# Designing a minibinder against an AbrB family regulator

The target is an AbrB family transcriptional regulator from the Parcubacteria group, possibly just one domain of it. Its binding site combines strands, helices and nearby loops.

Target sequence: MKPKPFGQHTLYGSTTVGARGQVVIPIKARRDLKLKAGEEMLVAGAHGRFLMIMKISEMKGIMEELAERISEFKKLASTAKK

Starting 85-residue minibinder: SEEDDEETTLEVFATKVGGVPILILIRKEDVTEESLRELRELLDELDEELREIVGEDGDSEEAVYRAAQIVLASFFIKAVLEENQ

Predicted structure:
């Protein structure tokens, strides 16, 4: 079995939703992402199944990556030929 | 009380999109074999939709936005599947 996962990912464990909807981001994740108290995060839901949490300051980089991926897909479709 | 009768435990992962780490939280109960099968089916559906969009003429703003959503969703679904196999 290949150990290489999809992209680079890290499991940080689990967290429990508190009575007021709060979640504690595990300490290792906070350290790896360099999160500080007061950091502004984007929280988005997807497919009714999971939440995505990211630093708002990094949204530009994410949007640039998506645009690049879309461009690659369009190139593949347009170069399908003979 | 409001939500205090049911505790929800979330699995916390990180994955990278273009080197940018993103946290993904998913309920532990949603990582059943049935749920993982549904995610695989969804991934196949998204792949089909992406192929249709890429085959369309032009680069309309709507098509670009939809393609971006599909690519992002696919990244997260694959990360979940890899962690729960």
């Amino acid at each position: 079995m290949k150990p290489k996962p999809f992209g680079q990912h890290t499991l940080y464990g689990s967290t429990t939703v508190g009575a007021r909807g709060q979640v504690v981001i595990p300490i290792k994740a906070r350290r790896d992402l360099k999160l500080k108290a007061g950091e502004e995060m984007l929280v988005a839901g997807a497919h009714g199944r999971f939440l995505m949490i990211m630093k708002i300051s990094e949204m530009k980089g994410i949007m640039e990556e998506l645009a690049e991926r879309i461009s690659e897909f369009k190139k593949l479709a347009s170069t399908a030929k003979k | 009380s409001e939500e205090d009768d049911e505790e929800t435990t979330l699995e916390v992962f990180a994955t990278k999109v273009g080197g940018v780490p993103i946290l993904i939280l998913i309920r532990k109960e949603d990582v059943t074999e049935e749920s993982l099968r549904e995610l695989r089916e969804l991934l196949d559906e998204l792949d089909e939709e992406l192929r249709e969009i890429v085959g369309e003429d032009g680069d309309s703003e709507e098509a670009v936005y939809r393609a971006a959503q599909i690519v992002l969703a696919s990244f997260f679904i694959k990360a979940v599947l890899e962690e729960n196999q």

The binder's first two strands form backbone hydrogen bonds with the target, strand 1 between target Q8 and V17, and strand 2 at target L51 and I53. Two binder helices add contacts with target residues including F50, L66 and F73.

All structures and outcomes here are computer predictions, and none is a laboratory measurement. Each candidate makes substitutions in the incumbent, the best binder so far, and is compared with it.

## 1. E11L

What happens when leucine replaces a glutamate in strand 1?

Result: E11L ties with the starting design in the prediction and is set aside. Both side chains only graze target G13 and S14, which suggests that charge matters little here.

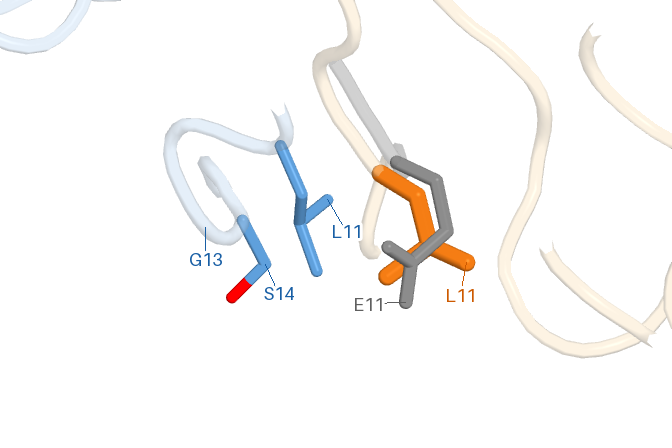
E11L near target L11, G13 and S14, with the old side chain gray, the new one orange and target residues blue. Dashes in these pictures mark polar contacts in a single prediction; the text goes by what most predictions agree on, which may be fewer bonds.

## 2. T8I

Does isoleucine suit the loop before strand 1?

Result: T8I leaves predicted binding about the same and is not kept. Either residue rests against target V17 and shares a backbone hydrogen bond with it, which needs no threonine hydroxyl.

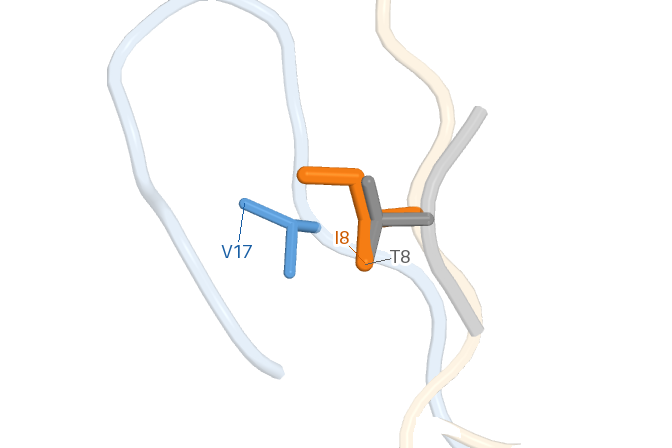
T8I beside target V17.

## 3. V12I

How does an extra carbon at position 12 fare?

Result: V12I draws level in silico, so valine stays. Isoleucine repeats the backbone bonds to target Y12 and G13 and the packing against target Y12, T15 and P26. It apparently fits without reaching anything new.

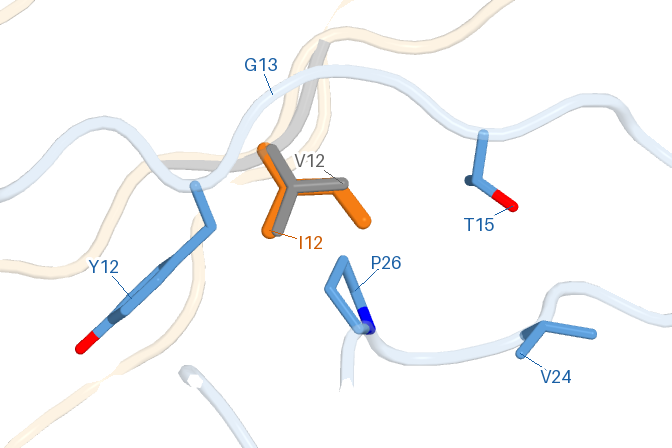
V12I among target Y12, G13, T15, V24 and P26.

## 4. F13Y

What does adding a hydroxyl to this strand 1 ring do?

Result: F13Y comes out ahead in the prediction and becomes the incumbent. Both rings lie against target L11. Elsewhere, binder V17, F75 and A79 gain contacts with target I62, L66 and H9, respectively, so the benefit may come from subtly different seating.

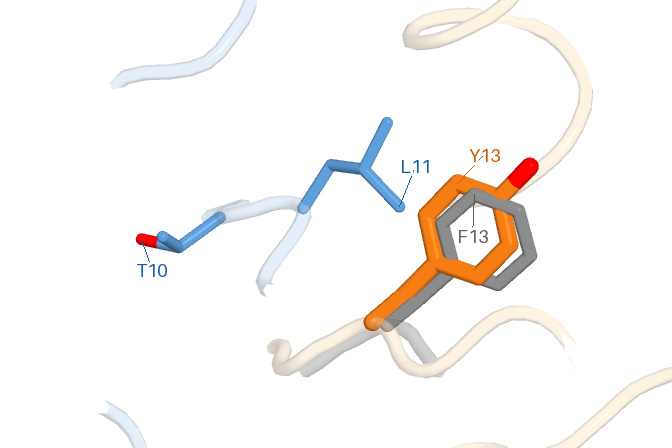
F13Y next to target T10 and L11.

## 5. I22W and E83V

What follows from tryptophan in strand 2 together with valine in helix 2?

Result: I22W with E83V makes little predicted difference, and neither is kept. Tryptophan retains isoleucine's contacts with target M52 and M54 but loses target I62, while valine, like glutamate, meets target H9. The flexible methionines may accommodate the larger hydrophobic group.

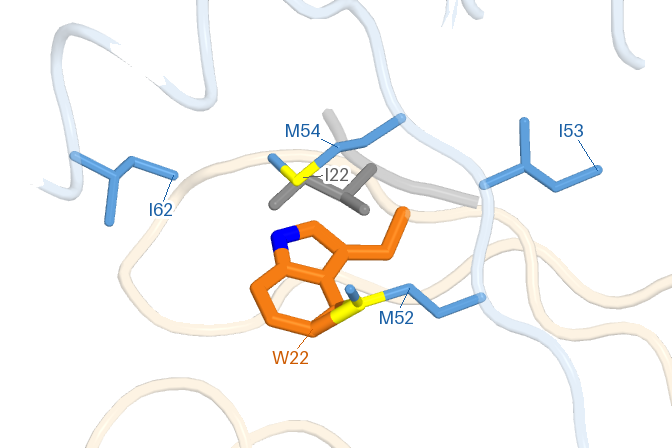
I22W with target M52, I53, M54 and I62.

## 6. A68M and A73V

How does helix 2 respond to larger hydrophobic residues in place of two alanines?

Result: A68M with A73V matches the incumbent in silico and does not replace it. The binder shifts on the target: position 68 loses target L66, while position 73 goes from skimming target H47 to meeting target M59, I62 and M63. Gains and losses may cancel.

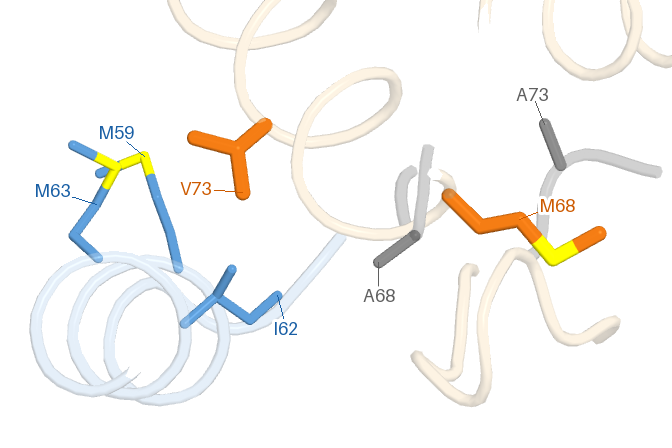
A73V and A68M with target M59, I62 and M63, the old binder overlaid on the new pose.

## 7. R27E and E38G

What if a charge in strand 2 is reversed and another in helix 1 removed?

Result: R27E with E38G is predicted to impair binding and is dropped. In the incumbent, binder E38 forms a salt bridge with target R49, and binder R27 lies just within reach of the same arginine. The candidate cannot be placed reliably on the target. Losing the bridge is a plausible cause, but neither substitution is tested alone.

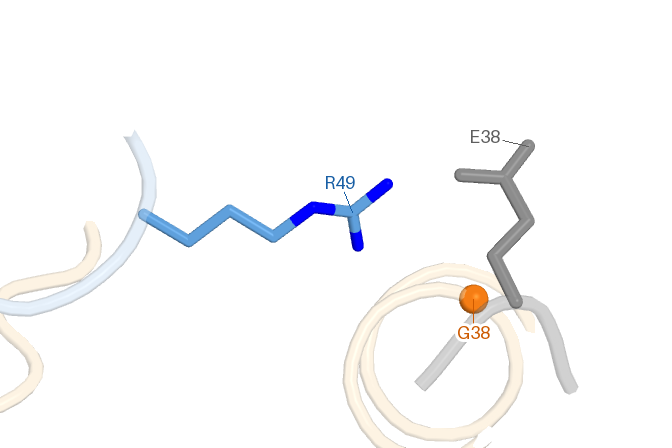
E38G near target R49, with the variant overlaid on the earlier design's pose.

## 8. I22K

How does lysine compare with isoleucine in strand 2?

Result: I22K falls far behind in the prediction and is rejected. Isoleucine nestles against target M52, M54 and I62, whereas the lysine candidate has no dependable modelled position. Since tryptophan is tolerated in candidate 5, the likely problem is burying a charge in a hydrophobic patch.

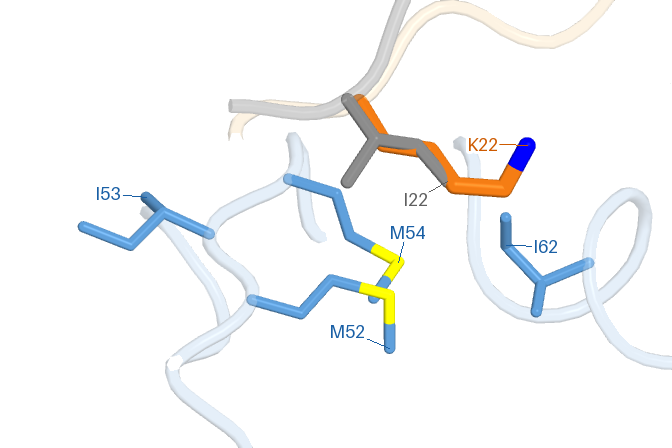
I22K with target M52, I53, M54 and I62.

## 9. E82D

Does the length of an acidic side chain late in helix 2 matter?

Result: E82D is roughly neutral in silico, and glutamate stays. The hydrogen bond to target H9 gives way to a glancing contact, suggesting that this bond is dispensable.

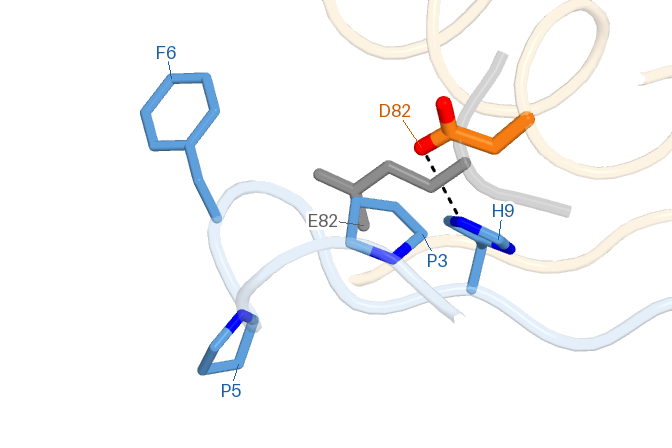
E82D near target P3, P5, F6 and H9.

## 10. T9I

What comes of making the start of strand 1 more hydrophobic?

Result: With T9I, predicted binding holds steady, as does the incumbent. Threonine and isoleucine both suit strands, and both merely brush target S14, T15 and T16, probably leaving little to gain.

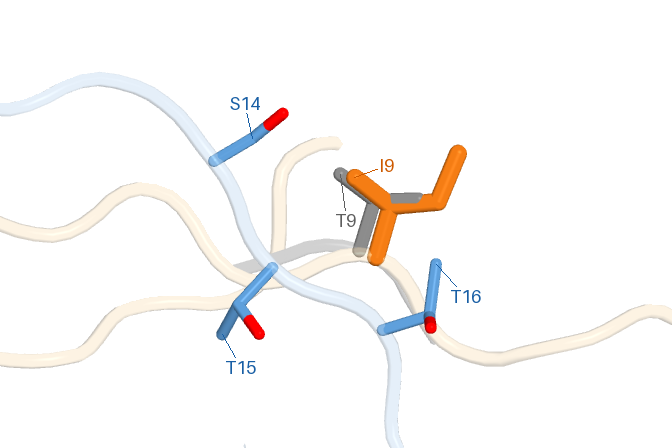
T9I alongside target S14, T15 and T16.

## 11. A14S and S74R

How do serine in strand 1 and arginine in helix 2 fare together?

Result: A14S with S74R outperforms the incumbent by a wide margin in silico, and both carry forward. Serine keeps alanine's backbone bond to target T10 and its packing against target Y12. Position 74, previously without a consistent partner, now just reaches target F73, and binder E83 gains contact with target L11. These modest changes do not explain so large a gain, and neither substitution can be credited alone.

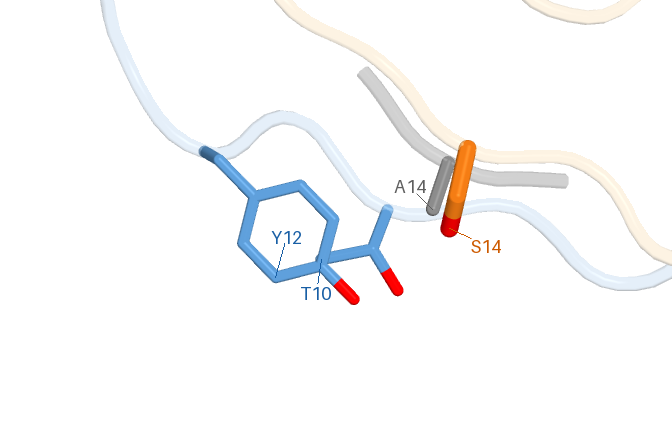
A14S beside target T10 and Y12.

## 12. K78M

What is the effect of trading a helix 2 lysine for uncharged methionine?

Result: K78M finishes about even in the prediction and is not adopted. Lysine leans on target F6, while methionine finds no lasting partner, so that contact seems to contribute little.

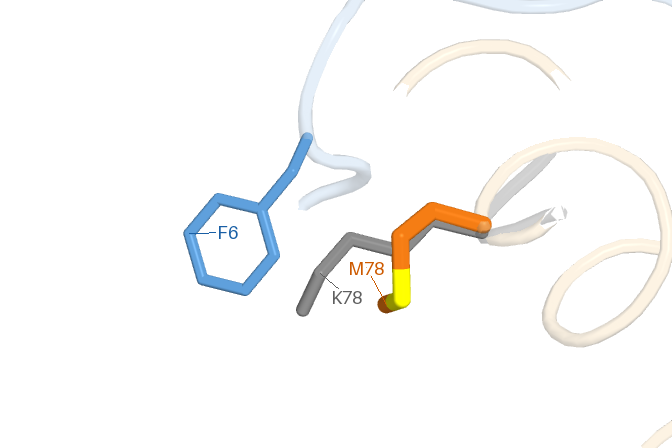
K78M near target F6.

## 13. S14W

What does a large aromatic ring do at position 14?

Result: S14W is predicted to impair binding severely, so serine remains. Tryptophan preserves the backbone bond to target T10 and the contact with target Y12, and adds packing against target T10 and L33. The contacts alone do not account for the loss. Because alanine and serine both fit, crowding beside the paired strands is a reasonable guess.

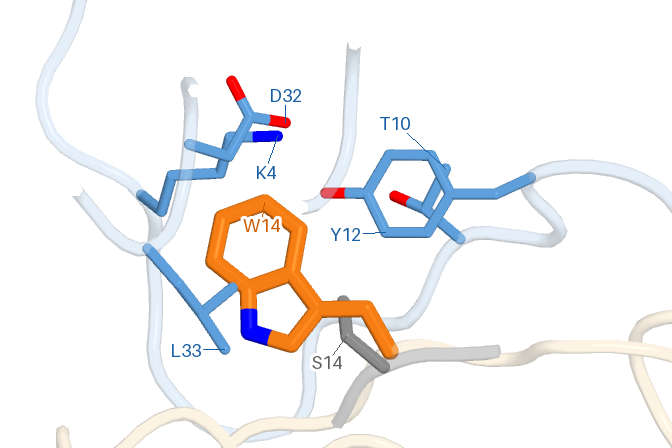
S14W among target K4, T10, Y12, D32 and L33.

## 14. E83A

What changes when this helix 2 glutamate is trimmed to alanine?

Result: E83A underperforms in silico and is discarded. Glutamate hydrogen-bonds to target H9 and lies against target H9 and L11, both of which alanine scarcely reaches. Valine is tolerated in candidate 5, though with I22W and on an earlier incumbent, so lost packing may matter more than lost charge.

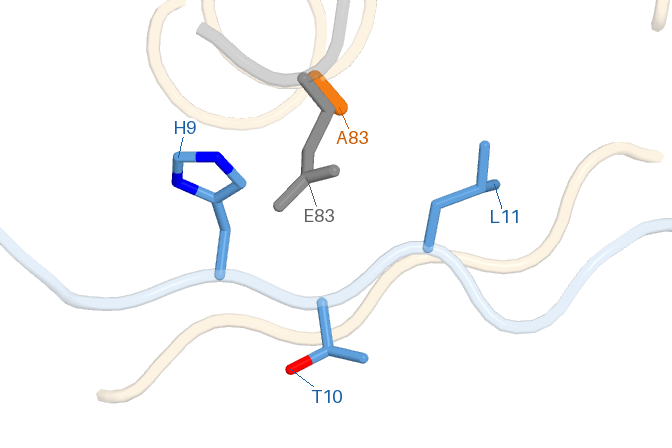
E83A with target H9, T10 and L11.

## 15. S35G

How does removing a small side chain from helix 1 play out?

Result: S35G is predicted to improve binding and joins the incumbent. Serine makes only fleeting contact with target R49, and glycine has no regular target partner. The contacts offer no explanation for the gain.

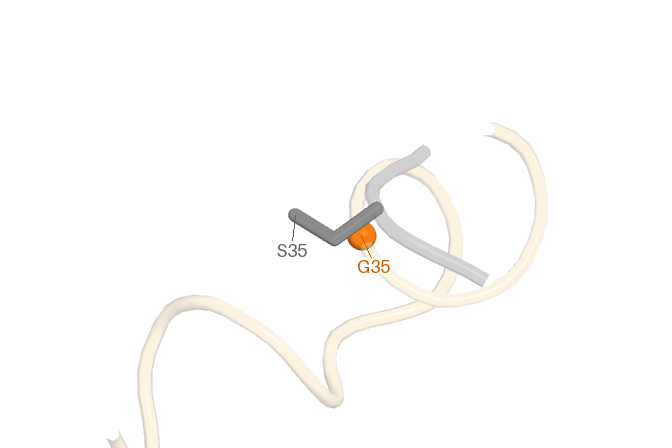
S35G, with no target residue near enough to draw.

## 16. L42F

Does phenylalanine suit this helix 1 position?

Result: L42F comes out behind in the prediction, and leucine stays. The ring presses on target H47, which leucine only skims, but binder L46 loses that histidine and binder L23 loses target Y12. The added bulk may disturb packing elsewhere.

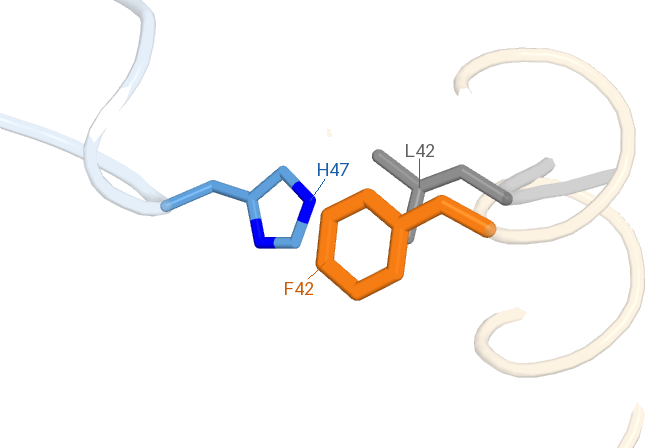
L42F beside target H47.

## What this target wants from a binder

The best design overall carries F13Y, A14S, S35G and S74R. It comes out far ahead of the start in the prediction, and its interface is modelled with confidence.

Final sequence: SEEDDEETTLEVYSTKVGGVPILILIRKEDVTEEGLRELRELLDELDEELREIVGEDGDSEEAVYRAAQIVLARFFIKAVLEENQ

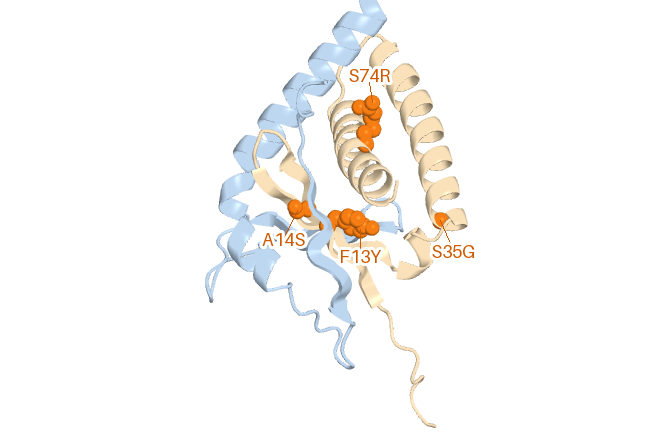
The final complex, with the target pale blue, the binder pale orange and side chains that differ from the start as orange spheres.

The predictions favor an interface built on backbone pairing, through binder positions 8, 10, 12, 14, 16, 23 and 25. Hydrophobic side chains surround it: binder L23 meets target Y12, I25, L33 and I53, while binder V71, L72 and F76 together cover target F50, M52, L66 and F73.

In the binder's strands, the predictions favor tyrosine at 13, a small residue at 14 and a hydrophobic one at 22, facing target M54 and I62. In its helices, they favor glycine at 35, leucine over phenylalanine at 42, and a side chain at 83 large enough to reach target H9. Serine at 14 and arginine at 74 are supported only as a pair, as is keeping binder R27 with the salt-bridging E38.

They argue against lysine at 22, tryptophan at 14 and alanine at 83. Extra hydrophobicity at binder positions 8, 9, 11 and 12 brings no predicted benefit.